The target is an RCK N-terminal domain-containing protein from Bacteroidota, possibly a single domain of it: MKKFEILLVVKSTAPVIEKLKNHNNINIHLANDEEQAIDQMSARNIDIIVYEGSADFSLRNKLKSLKTILRPDAEIVEYDERNLNALPDDLKMAMEKINSKYDGMPKFFEGPELD

The starting binder is a nanobody (VHH) of 124 residues: QVQLQESGGGLVQAGGSLRLSCAASGRTSSLEQVGWFRQAPGKEREFVAAVILKIGNTYYADSVKGRFTISRDNAKNTVFLQMNSLKPEDTAVYYCAGIRAVDFEFLAEDYDYWGKGTQVTVSS

Predicted starting complex, target first:
């Protein structure tokens, strides 16, 4: 079963997760802080890291560093709690960006997708 | 690795109530979401309700919205389904299921862990 693995870093919010309901093909993994984010990124192949753009500078810098160290191919999507309606489209753009990376890579000649 | 056990099923008259429990044991820290599914004779297993364990958000199938309430007690690793205003159409085997991610498709094939089910029968 292939889905995008999304790390959603949230402190206490229900509204942001509700904006993700309309996406098929996603698995969401929650983290409340840096330690949980490390645990999730270490345990899973995270494709997209989602967090609030106005979050504390220290946390945001740590998340960017963790992405670089643990999941360098992941995309970052920052959201604004005051404009959550933009998040579904921003997430779709991140997914398209990830897919275009695979589309631009050579495959083995006309063969089926490898196991 | 995670075991789920339902309890609380039984026979009840239409308009009545039942409370189902789902106790989780094993490596429960890997669970992100628990849901209830049900299967009536001759039908496919259908989604009933789900809860995101870390944040408490709840989701319901349209057919049960307003009548059923899902809740959690994380300290006891238990999820509940309070079923009120029961109808004969609610008669089914009810299954507790767990998944290691938050997922909004609510498709039975996506859930990793399943209980054995508990029968709920609503007589007219």
């Amino acid at each position: 079963m292939k889905k995008f693995e999304i790390l959603l870093v949230v402190k206490s919010t229900a509204p942001v997760i509700e904006k993700l309901k309309n996406h098929n093909n996603i698995n969401i993994h929650l983290a409340n802080d840096e330690e949980q984010a490390i645990d999730q990124m270490s345990a899973r192949n995270i494709d997209i890291i989602v967090y609030e753009g106005s979050a504390d500078f220290s946390l945001r810098n740590k998340l960017k560093s963790l992405k670089t160290i643990l999941r360098p191919d992941a995309e970052i999507v920052e959201y604004d709690e005051r404009n959550l309606n933009a998040l579904p489209d921003d997430l779709k753009m991140a997914m398209e960006k990830i897919n275009s990376k695979y589309d631009g890579m050579p495959k083995f000649f006309e063969g089926p997708e490898l196991d | 690795q995670v075991q789920l056990q339902e309890s609380g099923g039984g026979l009840v008259q239409a308009g009545g109530s039942l409370r189902l429990s789902c106790a989780a044991s094993g490596r429960t820290s890997s669970l992100e979401q628990v849901g209830w599914f049900r299967q009536a004779p001759g039908k496919e297993r259908e989604f009933v309700a789900a809860v995101i364990l870390k944040i408490g958000n709840t989701y319901y199938a349209d057919s049960v919205k307003g009548r059923f309430t899902i809740s959690r007690d994380n300290a006891k690793n238990t999820v509940f389904l309070q079923m009120n205003s029961l109808k004969p159409e609610d008669t089914a085997v009810y299954y507790c299921a767990g998944i290691r991610a938050v997922d909004f498709e609510f498709l039975a094939e996506d859930y990793d862990y399943w209980g054995k089910g508990t029968q709920v029968t609503v007589s007219s």

The site centres on a target helix carrying I17, L20 and K21 and a neighbouring strand carrying I28 and L30, with the target loop residues K3, N24 and R44 around them. The binder's CDR2 lies against the helix and target L30. Its CDR3 follows the strand and brings two acidic side chains to target K3. Numbering is sequential along each chain and follows no antibody scheme.

All structures and effects described here are computational predictions, not measurements. Each mutant is made from, and compared with, the best design so far, called the parent.

## I52W

In the I52W mutant, predicted recognition of the target is far poorer. I52, in CDR2, only grazes target I17 and L30, and with tryptophan there the binder has no reliable placement. Light contact need not mean spare room, and the indole is probably too large for this spot. I52 stays.

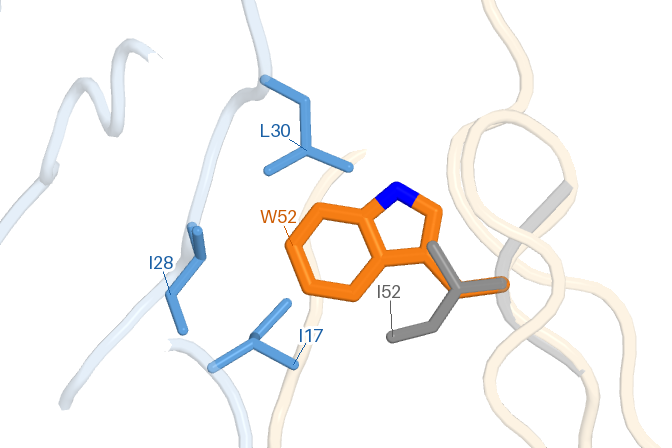
I52W laid onto the parent's pose, with the old side chain in gray, the new one in orange and target I17, I28 and L30 in blue. Dashes in these pictures mark polar contacts in a single prediction; the discussion ignores those that don't recur across predictions.

## Y59R

Under Y59R, the interface is expected to become much weaker. This CDR2 tyrosine hydrogen-bonds to target E18 and rests against target E18 and K21, whereas the mutant gives no dependable complex. Arginine could in principle pair with the glutamate, but it removes an aromatic face and adds a positive charge near the lysine, either of which may be the trouble. The parent keeps Y59.

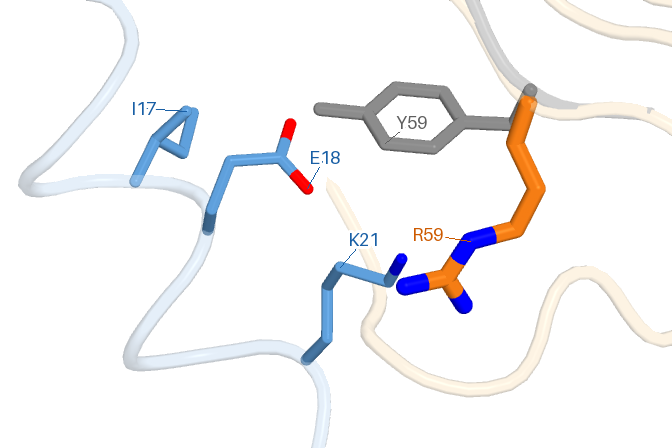
Y59R laid onto the parent's pose, with target I17, E18 and K21.

## V102Y

Carrying V102Y, the binder is predicted to attach far less firmly. V102, in CDR3, nestles among target I17, I28 and L30 while its backbone hydrogen-bonds to that of target I28. No convincing arrangement emerges with tyrosine, presumably because the ring cannot fit while the two backbones stay paired. The mutation is dropped.

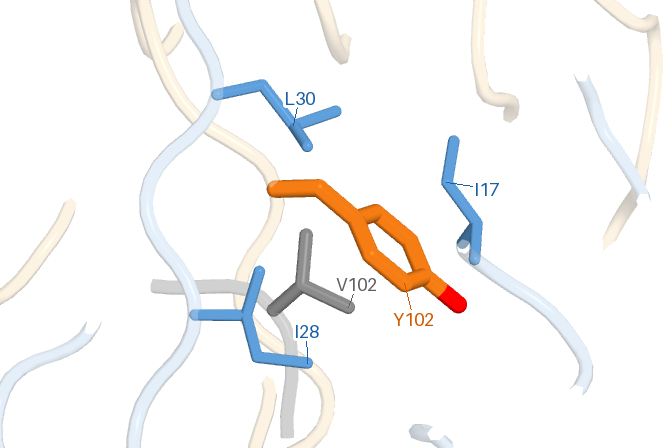
V102Y with target I17, I28 and L30.

## R100G

In the R100G mutant, modelled recognition is intact. R100, in CDR3, sits close to the like charge of target R44. Glycine removes that pairing and makes a backbone hydrogen bond to the same arginine, but binder F104 loses contact with target L20. These changes may offset each other, and with no clear gain, R100 remains.

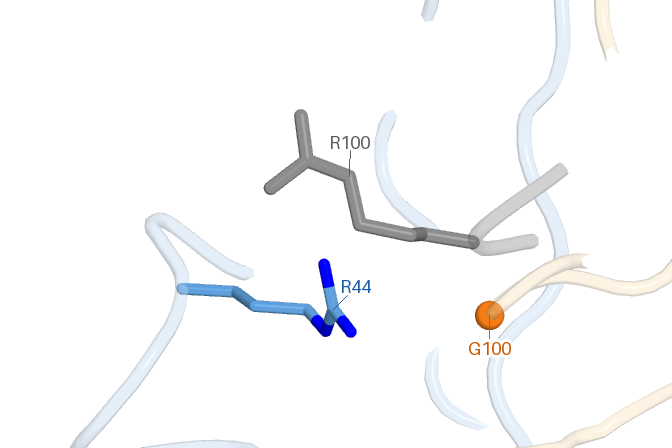
R100G with target R44.

## D103E

Under D103E, the computed interface becomes stronger. Both aspartate and glutamate at this CDR3 position form a salt bridge with target K3, so the contacts alone do not explain the gain. Perhaps the extra methylene lets the carboxylate reach the lysine with less strain. This mutant becomes the parent.

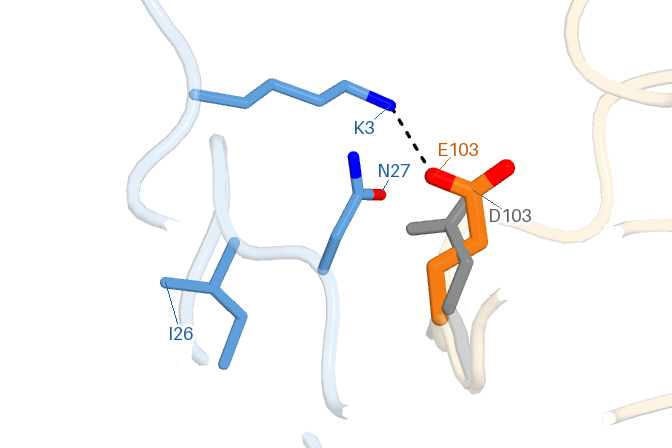
D103E with target K3, I26 and N27.

## F104M

Carrying F104M, the binder is expected to attach less firmly. The CDR3 phenylalanine spans I17, L20 and K21 on the target helix, and methionine keeps only the lysine contact. Binder R100 gains a backbone hydrogen bond to target R44, but that apparently cannot replace the hydrophobic surface the ring covers. F104 is retained.

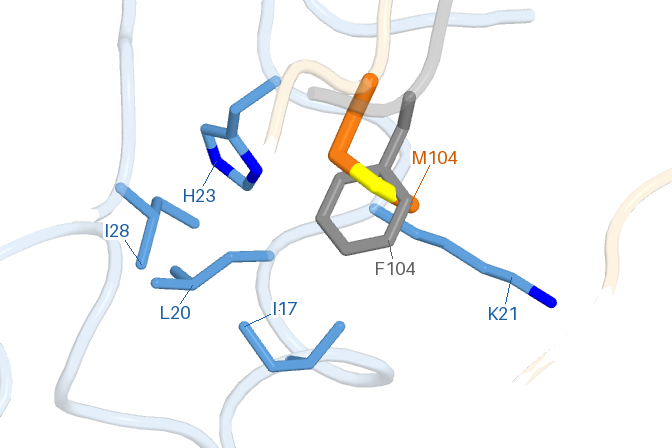
F104M with target I17, L20, K21, H23 and I28.

## F104S

With F104S, predicted recognition is far poorer. The parent's ring lies across the target helix, while the serine mutant cannot be placed with confidence. A small polar side chain would leave target I17 and L20 without their aromatic partner, which suggests that this packing anchors CDR3. The parent is unchanged.

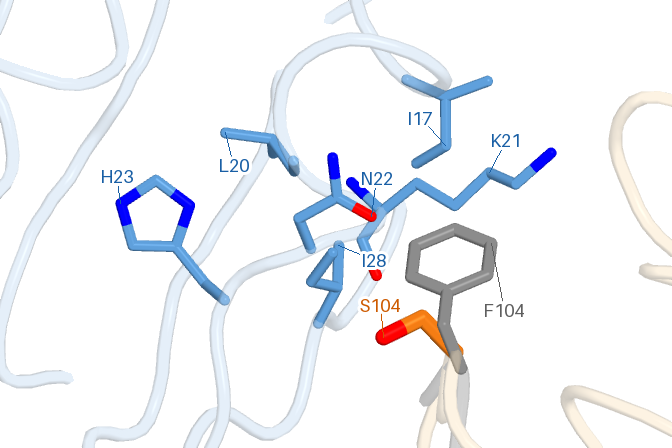
F104S laid onto the parent's pose, with target I17, L20, K21, N22, H23 and I28.

## N57S

Under N57S, the interface is predicted to become stronger. N57, in CDR2, hydrogen-bonds to target E18. Serine makes no persistent contact with the target, and binder Y59 loses its own hydrogen bond to that glutamate too. Lost bonds do not explain an improvement, though a smaller residue may let the loop settle more comfortably. N57S joins D103E in the parent.

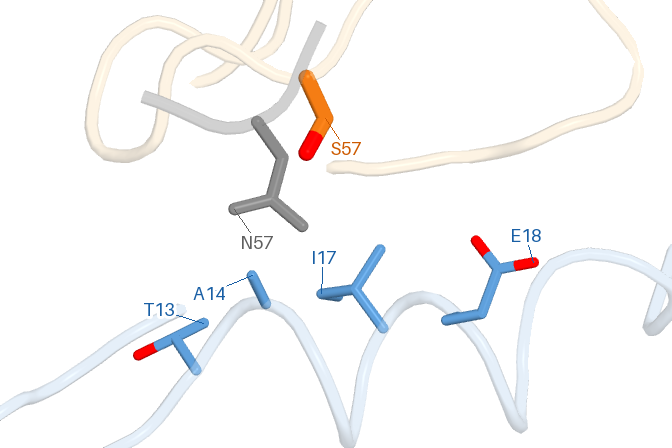
N57S with target T13, A14, I17 and E18.

## E105I

Carrying E105I, the modelled binder attaches far less firmly. E105, in CDR3, forms a salt bridge with target K3 and leans on target N24. With isoleucine, no trustworthy binding mode appears. The likely cost is the loss of the charge pair, together with placing a branched hydrocarbon among polar loop residues. E105 stays.

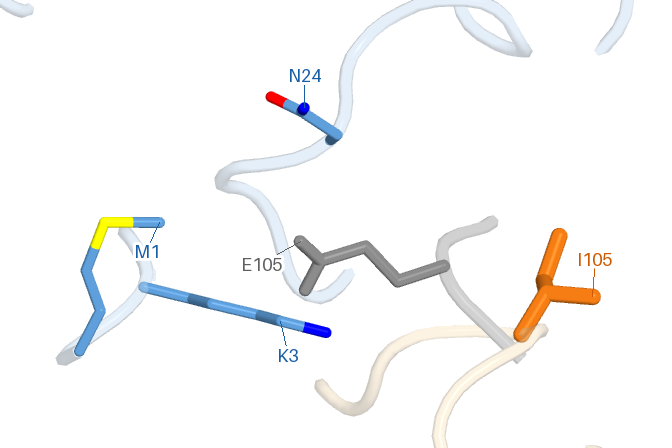
E105I laid onto the parent's pose, with target M1, K3 and N24.

## F104E

In the F104E mutant, recognition is computed to be far poorer. In the current parent, F104 touches target I28 as well as I17, L20 and K21, and glutamate leaves the complex without a well-defined geometry. Target K21 offers a countercharge, but the rest of the patch is hydrophobic, and stripping water from a carboxylate there is probably too costly. The phenylalanine is kept.

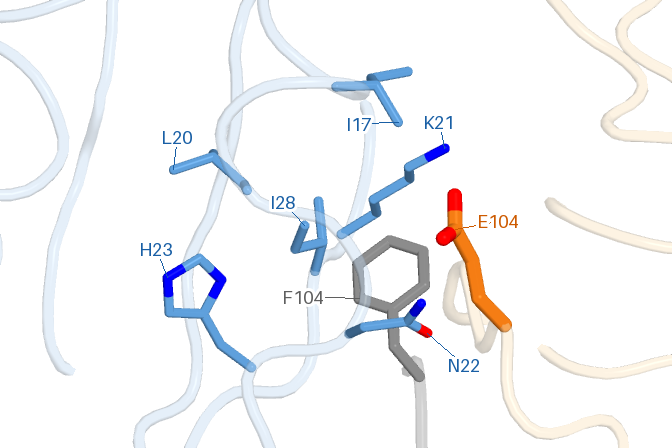
F104E with target I17, L20, K21, N22, H23 and I28.

## E103N

Under E103N, the interface is expected to become stronger. Position 103 gives up its salt bridge to target K3 and instead hydrogen-bonds to target N27 and the backbone of target I26. Binder E105 gains a hydrogen bond to the backbone of target N25, while binder F104 loses contact with target I28.

An amide can both donate and accept hydrogen bonds, which may suit the edge of the strand better than a second acid aimed at the same lysine. N103 is carried forward with S57.

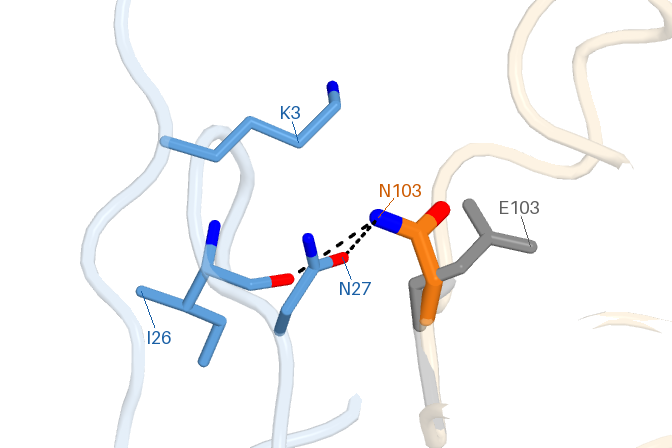
E103N with target K3, I26 and N27.

## V102G

Carrying V102G, the binder is predicted to hold the target far less firmly. The parent's valine pairs with the backbone of target I28 and sits against target L30, but the mutant finds no reliable pose. Glycine could still make the backbone bond, so the side chain probably matters both for packing and for keeping CDR3 extended. V102 remains.

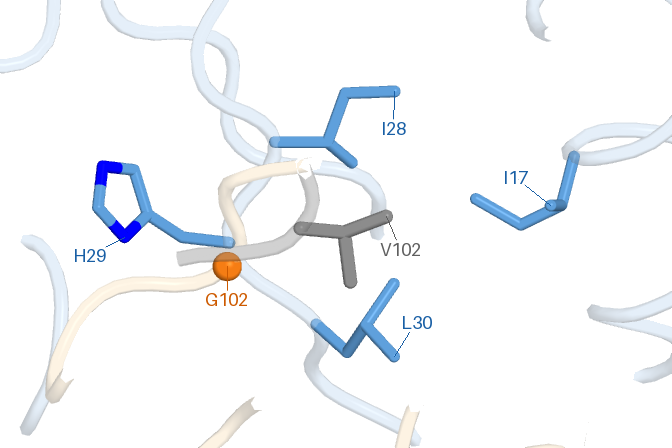
V102G laid onto the parent's pose, with target I17, I28, H29 and L30.

## I55E

In the I55E mutant, modelled recognition is poorer. I55, in CDR2, covers T13, A14 and I17 on the target helix, whereas glutamate touches only the alanine. This largely nonpolar surface seems to offer a carboxylate little in return for the lost packing. The parent keeps I55.

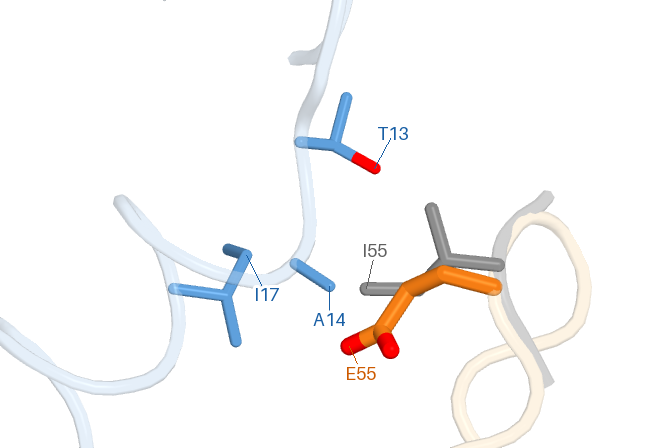
I55E with target T13, A14 and I17.

## V102M

Under V102M, the computed interface becomes weaker. Methionine preserves the backbone bond to target I28 and the contact with target L30, and adds packing against target I17 and I28. Binder R100 also gains a backbone hydrogen bond to target R44.

However, E32 in the binder's CDR1 loses its hydrogen bond to the backbone of target L30, and binder I55 comes away from target T13 and A14. The longer side chain appears to gain local contact by unseating the other loops, and it is not kept.

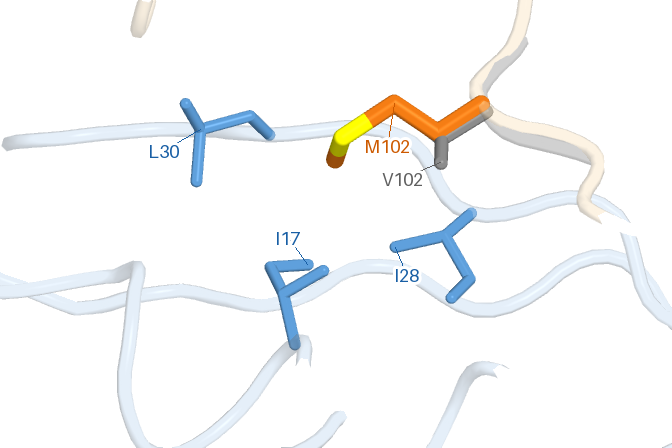
V102M with target I17, I28 and L30.

## Y59F

Carrying Y59F, the binder is expected to attach about as firmly as the parent. Y59 now only brushes target I17. Phenylalanine rests against target K21, and binder F104 regains contact with target I28. The hydroxyl looks dispensable in this parent, so the earlier arginine result more plausibly reflects the lost ring or the added charge. Y59 stays.

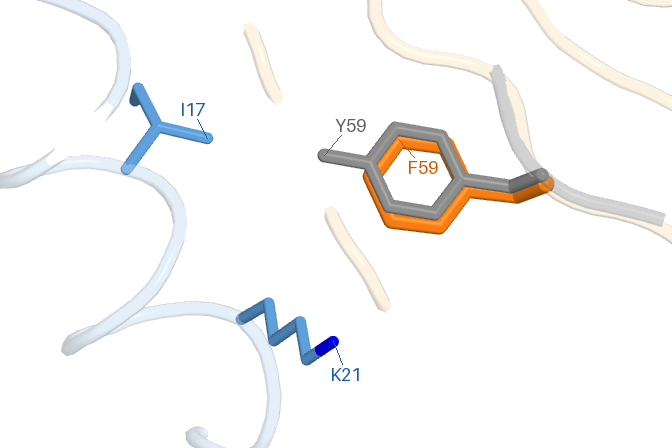
Y59F with target I17 and K21.

## V102L

In the V102L mutant, predicted recognition is poorer. Leucine keeps valine's contacts and also reaches target I17. Yet binder E32 loses its hydrogen bonds to target Q40 and the backbone of target L30, and binder K54 no longer packs against that leucine. As with methionine, a little extra bulk seems to disturb neighbouring contacts, and losing valine's β-branch may also matter. V102 is retained.

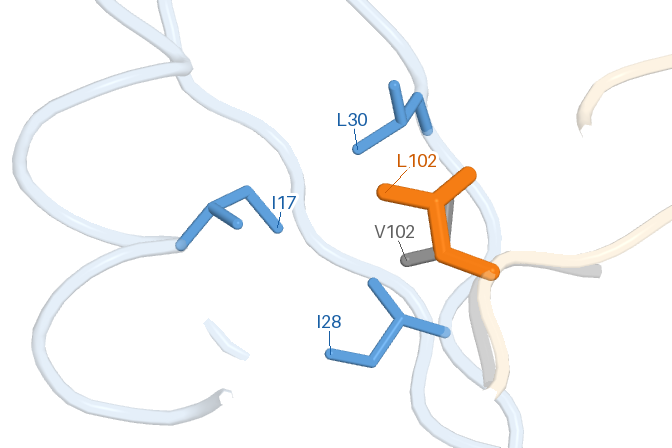
V102L with target I17, I28 and L30.

## The resulting design

The best design is N57S/D103N, with position 103 reached by way of glutamate. Its interface is confidently modelled, and it is predicted to bind far better than the starting nanobody.

Its sequence is: QVQLQESGGGLVQAGGSLRLSCAASGRTSSLEQVGWFRQAPGKEREFVAAVILKIGSTYYADSVKGRFTISRDNAKNTVFLQMNSLKPEDTAVYYCAGIRAVNFEFLAEDYDYWGKGTQVTVSS

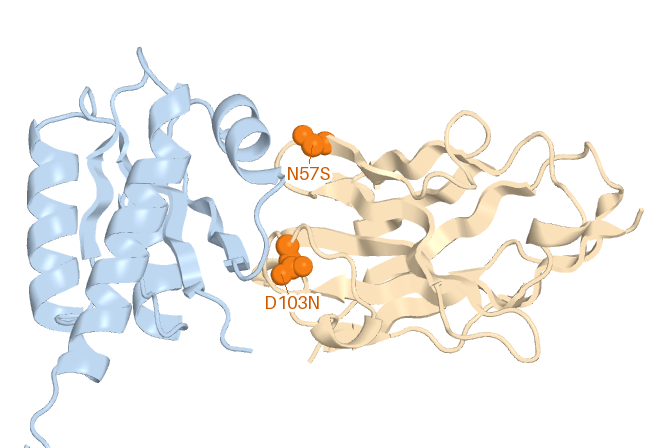
The whole final complex, with the target in pale blue, the binder in pale orange and the side chains changed by N57S/D103N as orange spheres.

## What this target wants from a binder

The predictions favor a CDR3 that pairs with the target strand and fits closely against the hydrophobic surface beside it. Valine is the best residue tried at binder position 102, where the backbone bonds to target I28. At binder position 104, phenylalanine is favored for covering target I17, L20 and K21.

On the polar side, the models prefer a neutral amide at binder position 103, bonded to target I26 and N27, and an acid at binder position 105. Target K3 remains paired in the final design, through binder E105 and D110.

The binder's other loops support this arrangement. E32 and K54 hydrogen-bond to the backbone of target L30, although neither is tested by mutation. In CDR2, the predictions favor hydrophobic isoleucine at 55, a small serine at 57 and either tyrosine or phenylalanine at 59. The side chain of binder R100 appears dispensable, at least in the starting design.

In the binder, the predictions argue against tryptophan at 52, glycine or anything larger than valine at 102, glutamate at 55, arginine at 59, loss of the ring at 104 and a hydrophobic replacement for the acid at 105. They also disfavor extra packing at one position when it costs the neighbouring loops their contacts.